Target: the lasso peptide biosynthesis PqqD family chaperone from Paenibacillus rhizovicinus.

Target sequence: MSAERFHVKDRIVRSNELLASDMNGEKVLMSVKNGKYYNLGTIGGRIWELIERPASMERIVETLLEEFSVDESACLAQVTAFMTHLHRESLVQRFDVDSE

Starting antibody Fv, numbered sequentially along each chain: VH: EVQLQESGPSLVKPSQTLSLTCSVTGDSKNRARISWIRKFPGNKLEYMGYIWLNDSIDYHPSLKSRISITRDTSKNQHYLQLSSVTTEDTATYYCANNFYLYWGEGTLVTVSA VL: DIVLTQSPATLSVTPGDSVSLSCRASQSVGDELHWYQQKSHESPRLLIKYASQRASGIPSRFSGSGSGTDFTLSINSVETEDFGMYFCQQSQDHPYTFGGGTKLEIK

Predicted starting complex, target first:
């Protein structure tokens, strides 16, 4: 079960400029490059806000556990799945200061 | 809200292994992510390491050869072991939730012959 | 390791004074700088997270500022319960590190 793409200390940031709007507390993104809309929901919208600047998986998960009533054991798995999806869609990228 | 309480012997002899338990009660969403910090005489704080979700563990590099952090989620307990102690390991030992919102009361461990 | 240097080591004040405590990092920590208070015989308490965000329940007389390498904790009109030790801590790079502390004491 190697479903994780990101090390917990890796920093994640938004890719390319995207258009975002807030619809009834849910964040919706438009990617001109992909020709798609993405409804991130309330918690996904919050994650999107947190990665405006590079943020680690740890910081994202800890912030969500503080701000929402979410199960601790499931939160990391759900955030990881969400970030894997966004990465597949080229909406986020790893911000790696340890370049090679 | 989370409550944390350290327990273990208050006196350990040099060369032995220091073993501490952190018992966690309260808010279930803050029980798995625990850091260990110690405060030396003279008010110097040192991050020792932590265990996070998915058994992700981080140790201070200077302690890496001597430290073990583990947990038993069924008992809501976390364990610190520090082997080969010297008098320089005399400190008050704390457990805290990750990013230190809640701290235990601390337990003084003296390393002395 | 990122070294955090706090100054002054001791600050003697009268209740009602306003004070600033300094924390300087040996390299940039972005906004990953946090402030703790520890009173005598108590555990540390988080005051400020991420340079400027006051933790829940912390009085508004406490504020934080700075980014990168230079950070300040300000206490507007010190109260008698504020005396004790103040530590900064960085979470930018492992190992996480603490500053040496500033003791706030009554004059």
């Amino acid at each position: 079960m190697s479903a994780e793409r990101f090390h917990v200390k890796d920093r994640i940031v938004r890719s390319n400029e995207l258009l975002a709007s807030d619809m009834n507390g849910e964040k919706v993104l438009m990617s001109v490059k992909n020709g798609k809309y993405y409804n991130l929901g309330t918690i996904g919208g919050r994650i999107w806000e947190l990665i405006e600047r590079p943020a680690s998986m740890e910081r994202i998960v800890e912030t969500l556990l503080e701000e929402f009533s979410v199960d601790e054991s499931a939160c990391l798995a759900q955030v990881t799945a969400f970030m894997t999806h966004l990465h597949r869609e080229s909406l986020v990228q790893r911000f790696d200061v340890d370049s090679e | 809200e989370v409550q944390l309480q350290e327990s273990g012997p208050s006196l350990v002899k040099p060369s032995q292994t220091l073993s501490l338990t952190c018992s966690v009660t309260g808010d279930s969403k803050n029980r798995a992510r625990i850091s260990w910090i110690r405060k030396f005489p003279g008010n110097k704080l040192e991050y020792m390491g932590y265990i996070w979700l998915n058994d992700s563990i981080d140790y201070h590099p200077s302690l890496k050869s001597r430290i073990s952090i583990t947990r038993d989620t069924s008992k809501n307990q976390h364990y610190l072991q520090l082997s080969s102690v010297t008098t320089e390991d005399t400190a008050t030992y704390y457990c805290a939730n990750n990013f230190y919102l809640y701290w235990g009361e601390g337990t003084l461990v003296t390393v002395s012959a | 390791d990122i070294v955090l240097t706090q100054s002054p080591a001791t600050l003697s004040v009268t209740p009602g004074d306003s004070v600033s405590l300094s924390c300087r990092a040996s390299q940039s920590v972005g906004d990953e700088l946090h402030w703790y208070q520890q009173k005598s015989h108590e555990s540390p308490r988080l005051l400020i997270k991420y340079a400027s965000q006051r933790a829940s329940g912390i009085p508004s007389r406490f504020s934080g500022s700075g980014s990168g390498t230079d950070f300040t904790l300000s206490i507007n009109s010190v109260e008698t319960e504020d005396f004790g030790m103040y530590f900064c801590q960085q979470s930018q790079d492992h190992p996480y590190t603490f500053g040496g502390g500033t003791k706030l004491e009554i004059k």

All structures and binding outcomes described here were predicted by computation, and none was measured.

The first trial put asparagine in place of both VH Arg33 and VH Phe99, and glycine in place of VL Asp31. As I read it, this was a large loss for predicted binding. VH Arg33 had formed salt bridges with target Glu62 and Glu72, VH Phe99 had rested against target Glu62, and VL Asp31 had paired with target Arg59. The variant could not be placed confidently, plausibly because both chains lost charge pairs. The starting design remained the parent sequence.

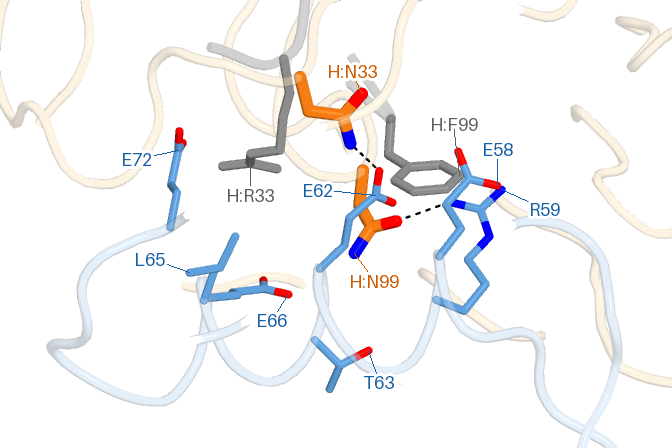
Asparagine in place of VH Arg33 and VH Phe99 near target Glu62 and Glu72, with old side chains gray, new ones orange and target residues blue. The close-ups each come from a single predicted structure, whose polar contacts are dashed; some don't hold up in repeat predictions, and the text doesn't count them.

Trial 2 put phenylalanine in place of both VH Trp52 and VL Gln92. The upshot was about the same predicted binding. VH Phe52 kept the packing against target Val8, Glu58, Val61 and Leu76, but lacked tryptophan's hydrogen bond to target Glu62. VL Phe92 kept its backbone hydrogen bond to target Arg11 and traded the side-chain bond for packing. Neither mutation was adopted here.

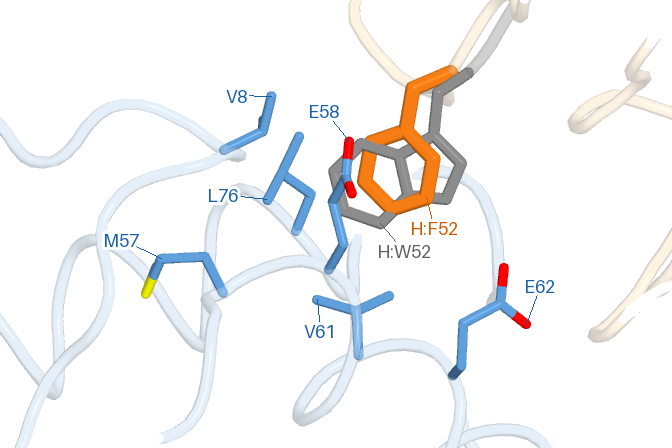
Phenylalanine in place of VH Trp52, near target Val8, Val61 and Glu62.

Trial 3 put glutamine in place of VH Ser28, tyrosine in place of VH Arg33 and leucine in place of VH Tyr50. Per the model, binding moved downward. VH position 28 still only grazed the target, but VH Tyr33 made no lasting contact and VH Leu50 could not hydrogen-bond to target Glu58. The antibody shifted, and VH Trp52 lost its bond to target Glu62. New packing elsewhere apparently did not replace these polar contacts.

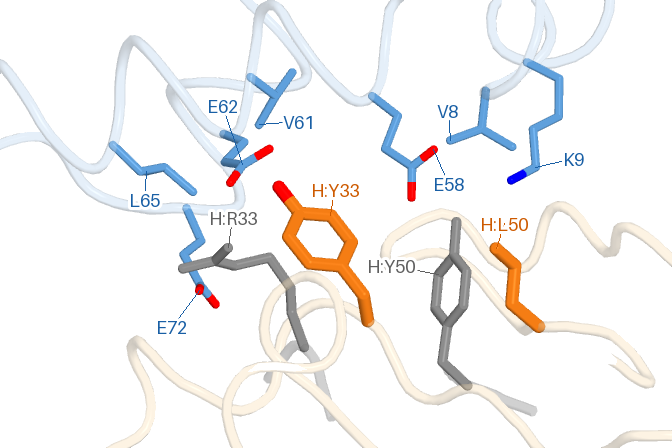
Tyrosine in place of VH Arg33 and leucine in place of VH Tyr50, near target Glu58, Glu62 and Glu72.

For trial 4, valine in place of VL Ser91, the predicted call was no difference. Neither residue touched the target consistently, so there was probably little to gain or lose.

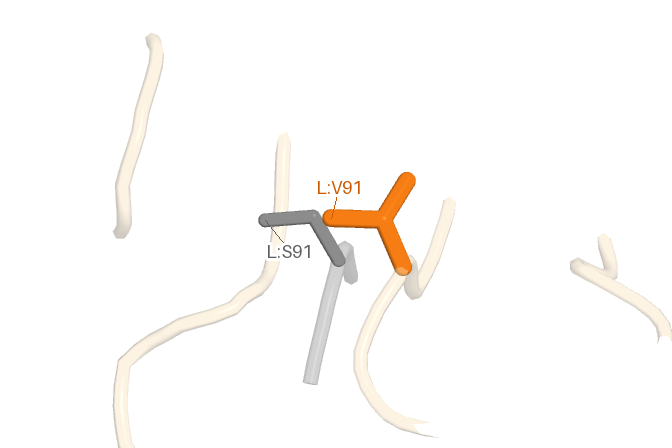
Valine in place of VL Ser91, with no target residue close enough to draw.

Trial 5 put tyrosine in place of VH Lys29, lysine in place of VH Arg33 and tyrosine in place of VL Ser91. The variant was expected to bind far more weakly than the parent sequence, and no reliable complex emerged. VH Lys29 had hydrogen-bonded to the backbone of target Leu65 and Phe68. Lysine at VH 33 kept the charge but lacked arginine's broad, forked head for bridging carboxylates. Either change, or the added bulk at VL 91, could have been responsible.

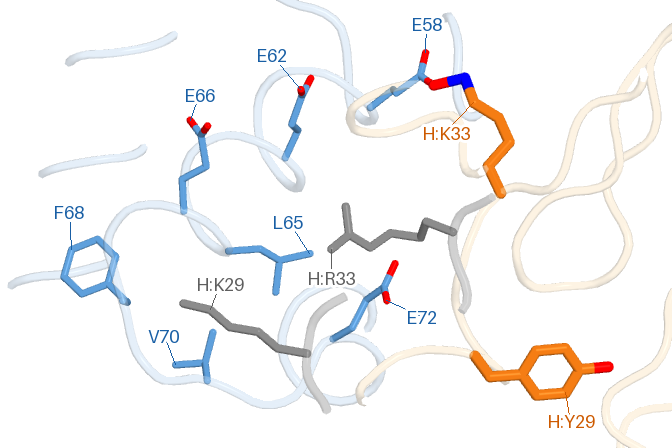
Lysine in place of VH Arg33 and tyrosine in place of VH Lys29, near target Glu62, Leu65, Phe68 and Glu72.

Trial 6 put serine in place of VH Arg33 and lysine in place of VH Leu53. I saw this as a large loss for modelled binding, with the antibody's placement left uncertain. Serine could not reproduce the arginine's salt bridges, and lysine brought a charge to where leucine had lain against target Glu72 and Leu76. The shared mutation site made VH Arg33 a suspect in the losses so far, though it had not been changed alone.

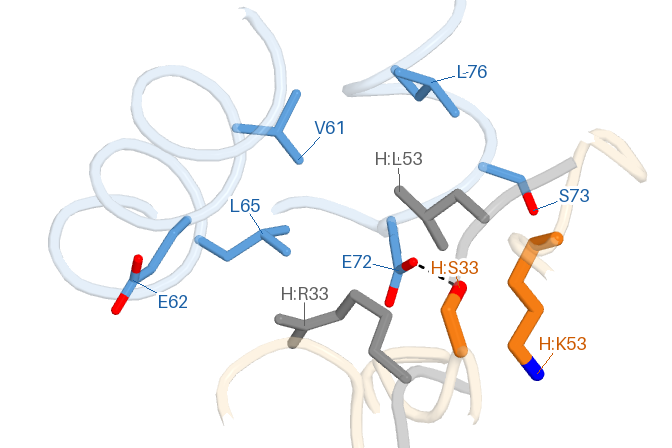
Serine in place of VH Arg33 and lysine in place of VH Leu53, near target Glu62, Glu72 and Leu76.

Trial 7 put phenylalanine in place of VH Trp52, and glycine in place of both VH Phe99 and VL Glu32. What came of it was worse predicted binding. VH Phe52 kept its packing, but VH Gly99 scarcely reached target Glu62, and VL Gly32 gave up salt bridges to target Arg11 and Arg59. Those missing side chains seemed the likelier cost, despite a new salt bridge from VH Asp58 to target Lys9.

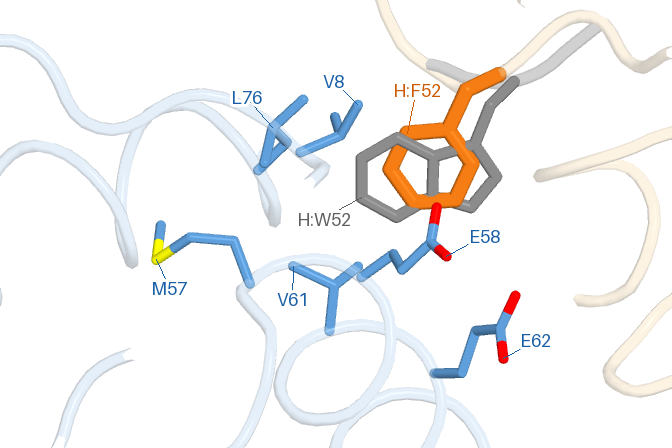
Phenylalanine in place of VH Trp52, beside target Val8, Glu58, Val61 and Leu76.

Trial 8 put leucine in place of both VH Arg31 and VL Asp31, and arginine in place of VH Tyr50. Computed binding fell sharply, leaving no trustworthy structure. VH Arg31 had been marginal, whereas VL Asp31 had paired with target Arg59 and VH Tyr50 had hydrogen-bonded to target Glu58. Arginine could in principle pair with that glutamate, but nearby target Lys9 may have opposed it.

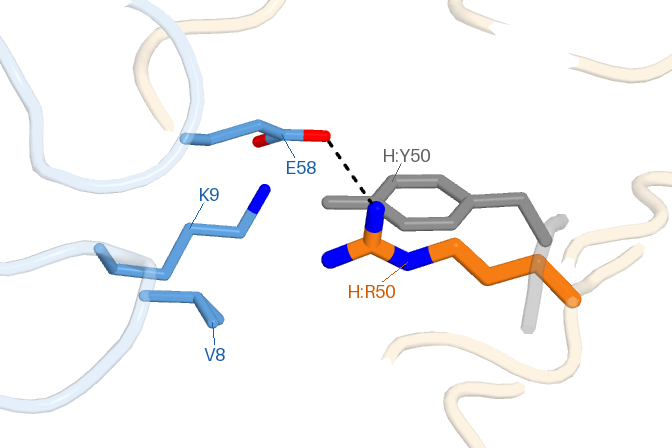
Arginine in place of VH Tyr50, near target Val8, Lys9 and Glu58.

Trial 9 put asparagine in place of VH Arg31, valine in place of VH Phe99 and serine in place of VL His94. The call on predicted binding was no difference. Valine still sat against target Glu62, suggesting that a ring was unnecessary there. VL Ser94 lost contact with target Lys9, while VH Asn30 and Asn31 gained backbone hydrogen bonds to target Glu72, perhaps an even trade.

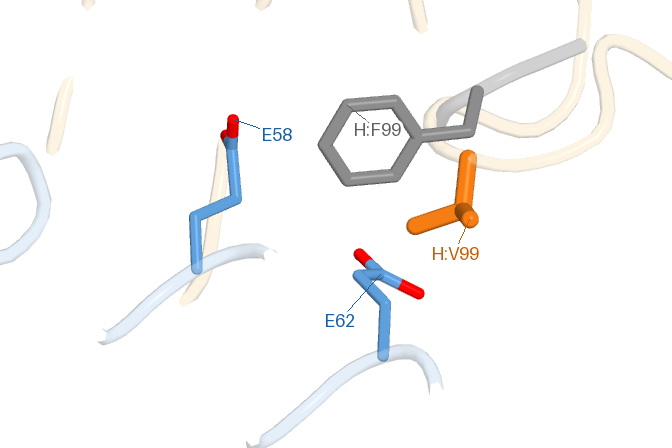
Valine in place of VH Phe99, near target Glu58 and Glu62.

Trial 10 tested phenylalanine in place of VH Trp52 alone. Binding was expected to be on par with the parent sequence. The smaller ring lost touch with target Leu76 and leaned on target Glu62 without a hydrogen bond. VH Asp58 gained a salt bridge to target Lys9, and VH Arg33 came off target Leu65. The indole's hydrogen bond thus looked dispensable.

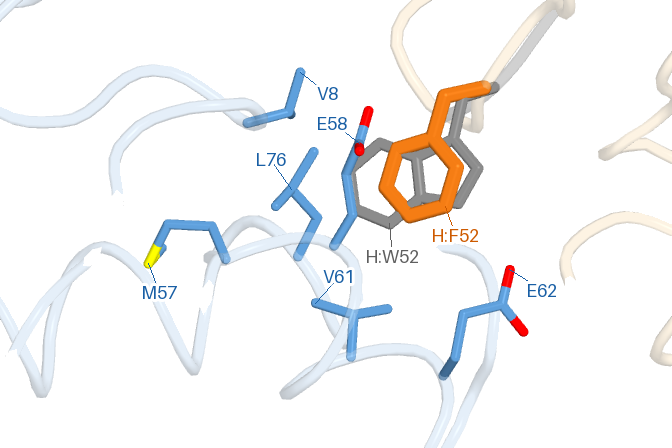
Phenylalanine in place of VH Trp52, near target Val61, Glu62 and Leu76.

Trial 11, proline in place of VL Ser91, was to my eye a non-event for predicted binding. Neither residue held a target contact, and the loop apparently tolerated proline's restricted backbone. The parent sequence was still the starting design.

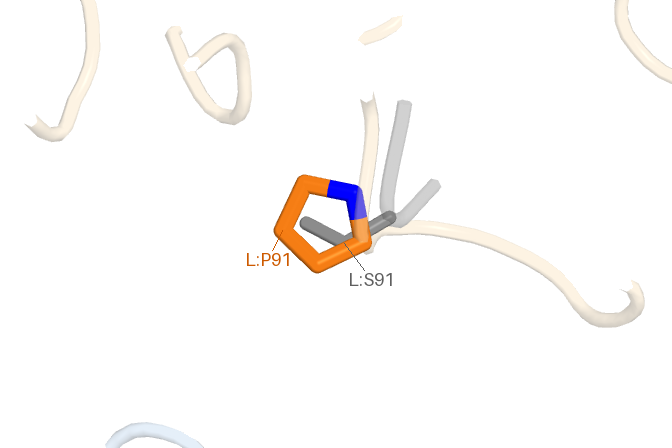
Proline in place of VL Ser91, with no target residue near enough to show.

Trial 12 put glutamate in place of VL Asp31 and aspartate in place of VL Lys49. The result was far worse predicted binding, with no dependable placement. VL Lys49, a framework residue, had formed a salt bridge with target Glu66, so reversing its charge probably introduced repulsion. The longer acid at VL 31 might also have disturbed the pairing with target Arg59.

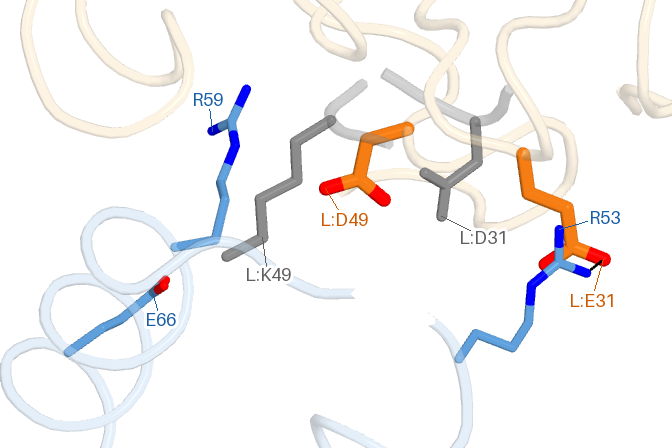
Glutamate in place of VL Asp31 and aspartate in place of VL Lys49, near target Arg53, Arg59 and Glu66.

Trial 13 put valine in place of VH Asn54, tyrosine in place of VL Gly30 and phenylalanine in place of VL Gln92. Per the model, binding moved upward. Where glycine had offered no steady contact, VL Tyr30 lay against target Pro54, Phe95 and Glu100 and hydrogen-bonded to that glutamate. VL Phe92 covered target Arg11 and Val97, and VH Val54 kept the contact with target Leu76. VH Arg33 exchanged its salt bridge to target Glu72 for one to Glu58. The tyrosine's new patch was an attractive explanation, but no mutation was isolated. All three entered the parent sequence.

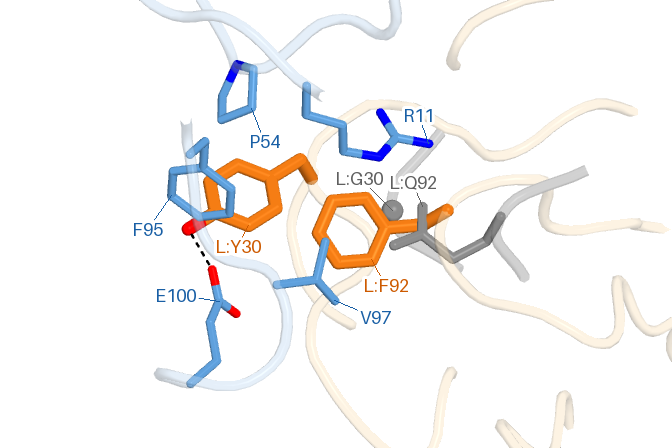
Phenylalanine in place of VL Gln92 and tyrosine in place of VL Gly30, near target Arg11, Pro54, Phe95, Val97 and Glu100.

For trial 14, arginine in place of VL Tyr30, the predicted call was much worse. The complex could no longer be modelled with confidence. Although target Glu100 offered an opposite charge, a flexible cation presumably suited target Pro54 and Phe95 poorly compared with an aromatic ring. Since glycine had allowed a defined complex earlier, arginine may have been actively disruptive.

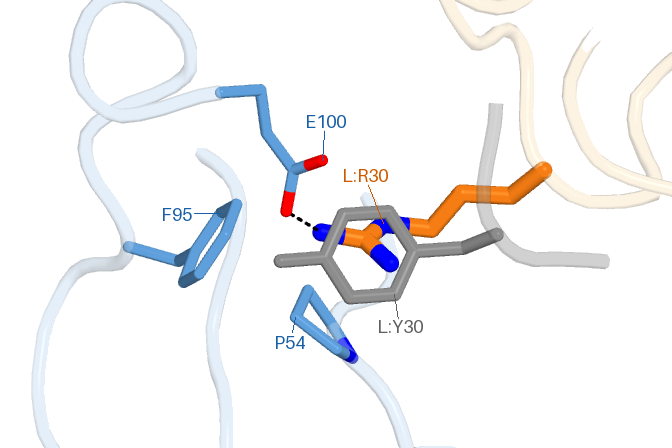
Arginine in place of VL Tyr30, near target Pro54, Phe95 and Glu100.

Trial 15 again put phenylalanine in place of VH Trp52. This variant was expected to bind more strongly than the parent sequence, and replaced it. The ring kept target Val8, Glu58, Val61 and Glu62 as neighbours while losing the Leu76 contact and the Glu62 hydrogen bond. VL Asp93 newly touched target Val97. These contacts did not clearly explain why a previously neutral mutation now helped; its value apparently depended on the mutations from trial 13.

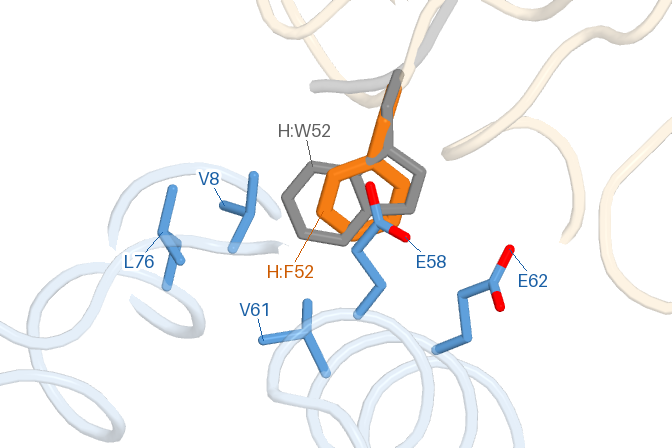
Phenylalanine in place of VH Trp52, among target Val8, Glu58, Val61, Glu62 and Leu76.

Trial 16 put methionine in place of VH Phe52, tyrosine in place of VL Asp31 and histidine in place of VL Phe92. I read it as a large loss for predicted binding, and no convincing complex formed in the model. The mutations removed the acid paired with target Arg59 and replaced the phenyl rings lying against target Val61 and Arg11. Their separate costs could not be told apart.

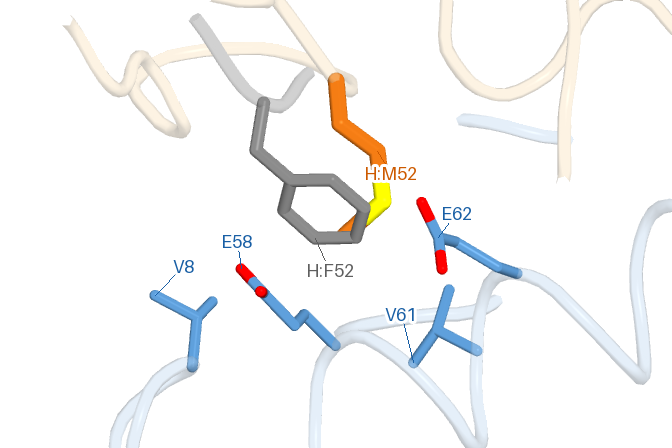
Methionine in place of VH Phe52, near target Val8, Glu58, Val61 and Glu62.

Trial 17 put arginine in place of VH Tyr100 and serine in place of VL His94. The upshot was better predicted binding, and both were carried forward. Neither new residue contacted the target steadily, so direct contacts did not explain the gain. Elsewhere, VH Ser28 and Tyr50 gained hydrogen bonds to target Glu72 and Lys9, respectively, and VH Lys29 settled against target Leu65. VH Asp58 let go of target Lys9, and VH Arg33 lost its packing against target Glu62. An indirect adjustment of the loops was plausible.

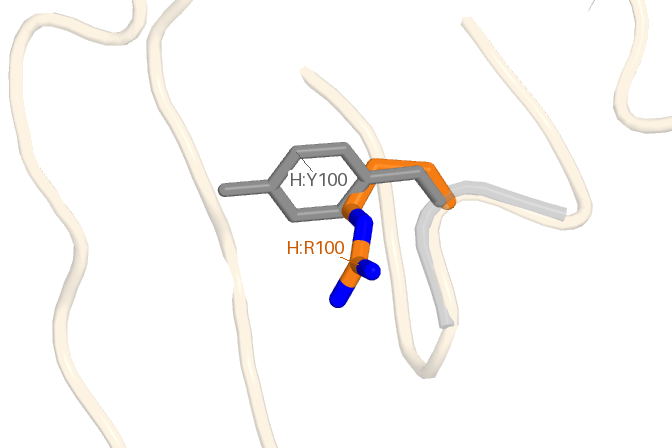
Arginine in place of VH Tyr100, with no target residue close enough to draw.

Trial 18 put aspartate in place of VH Tyr50. Modelled binding moved downward from the parent sequence. Tyrosine had hydrogen-bonded to target Lys9 and Glu58 and lain against the latter. Aspartate held no contact, probably being too short and repelled by that glutamate. Contacts made by VH Ser28, Lys29 and Ser56 also disappeared, and a new hydrogen bond from VL Tyr96 to target Lys9 evidently fell short of compensating.

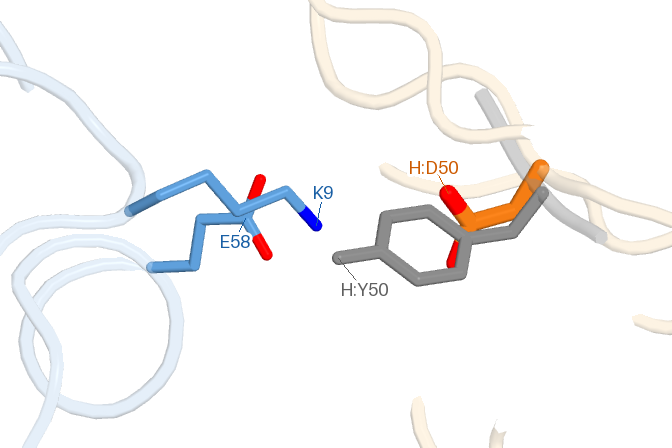
Aspartate in place of VH Tyr50, near target Lys9 and Glu58.

The best design came from trial 17, with a confidently modelled interface and far better predicted binding than the start. It carried VH Phe52, Val54 and Arg100, and VL Tyr30, Phe92 and Ser94.

Final sequence: VH: EVQLQESGPSLVKPSQTLSLTCSVTGDSKNRARISWIRKFPGNKLEYMGYIFLVDSIDYHPSLKSRISITRDTSKNQHYLQLSSVTTEDTATYYCANNFRLYWGEGTLVTVSA VL: DIVLTQSPATLSVTPGDSVSLSCRASQSVYDELHWYQQKSHESPRLLIKYASQRASGIPSRFSGSGSGTDFTLSINSVETEDFGMYFCQQSFDSPYTFGGGTKLEIK

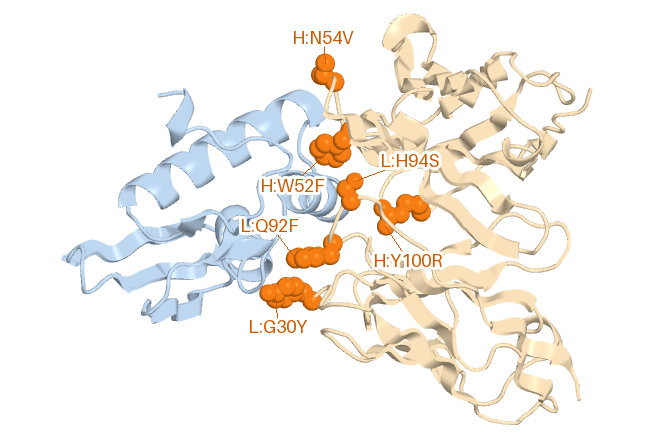
The final complex, with the target pale blue, the binder pale orange and side chains that differ from the start as orange spheres.

The predictions favored matching charge across the interface: VH Arg33 against target Glu58 and Glu62, VL Lys49 against target Glu66, VL Asp31 against target Arg53 and Arg59, and VL Glu32 also against target Arg59. Every variant that altered one of these fared worse, even with the charge conserved, although each also carried other mutations.

Around those pairs, they favored aromatic side chains: tyrosine at VH 50 to reach target Lys9 and Glu58, phenylalanine at VH 52 against target Glu58 and Val61 once the trial 13 mutations were present, and tyrosine at VL 30 for target Pro54, Phe95 and Glu100. VL Phe92 suited target Arg11, and VH Leu53 target Leu76, though neither was tested alone. Phenylalanine or valine at VH 99 maintained packing against target Glu62, while the mutations at VL 91 brought no gain. The predictions argued against breaking the charge pairs, stripping contact residues down to glycine, or putting charged side chains in place of VH Tyr50 or VL Tyr30.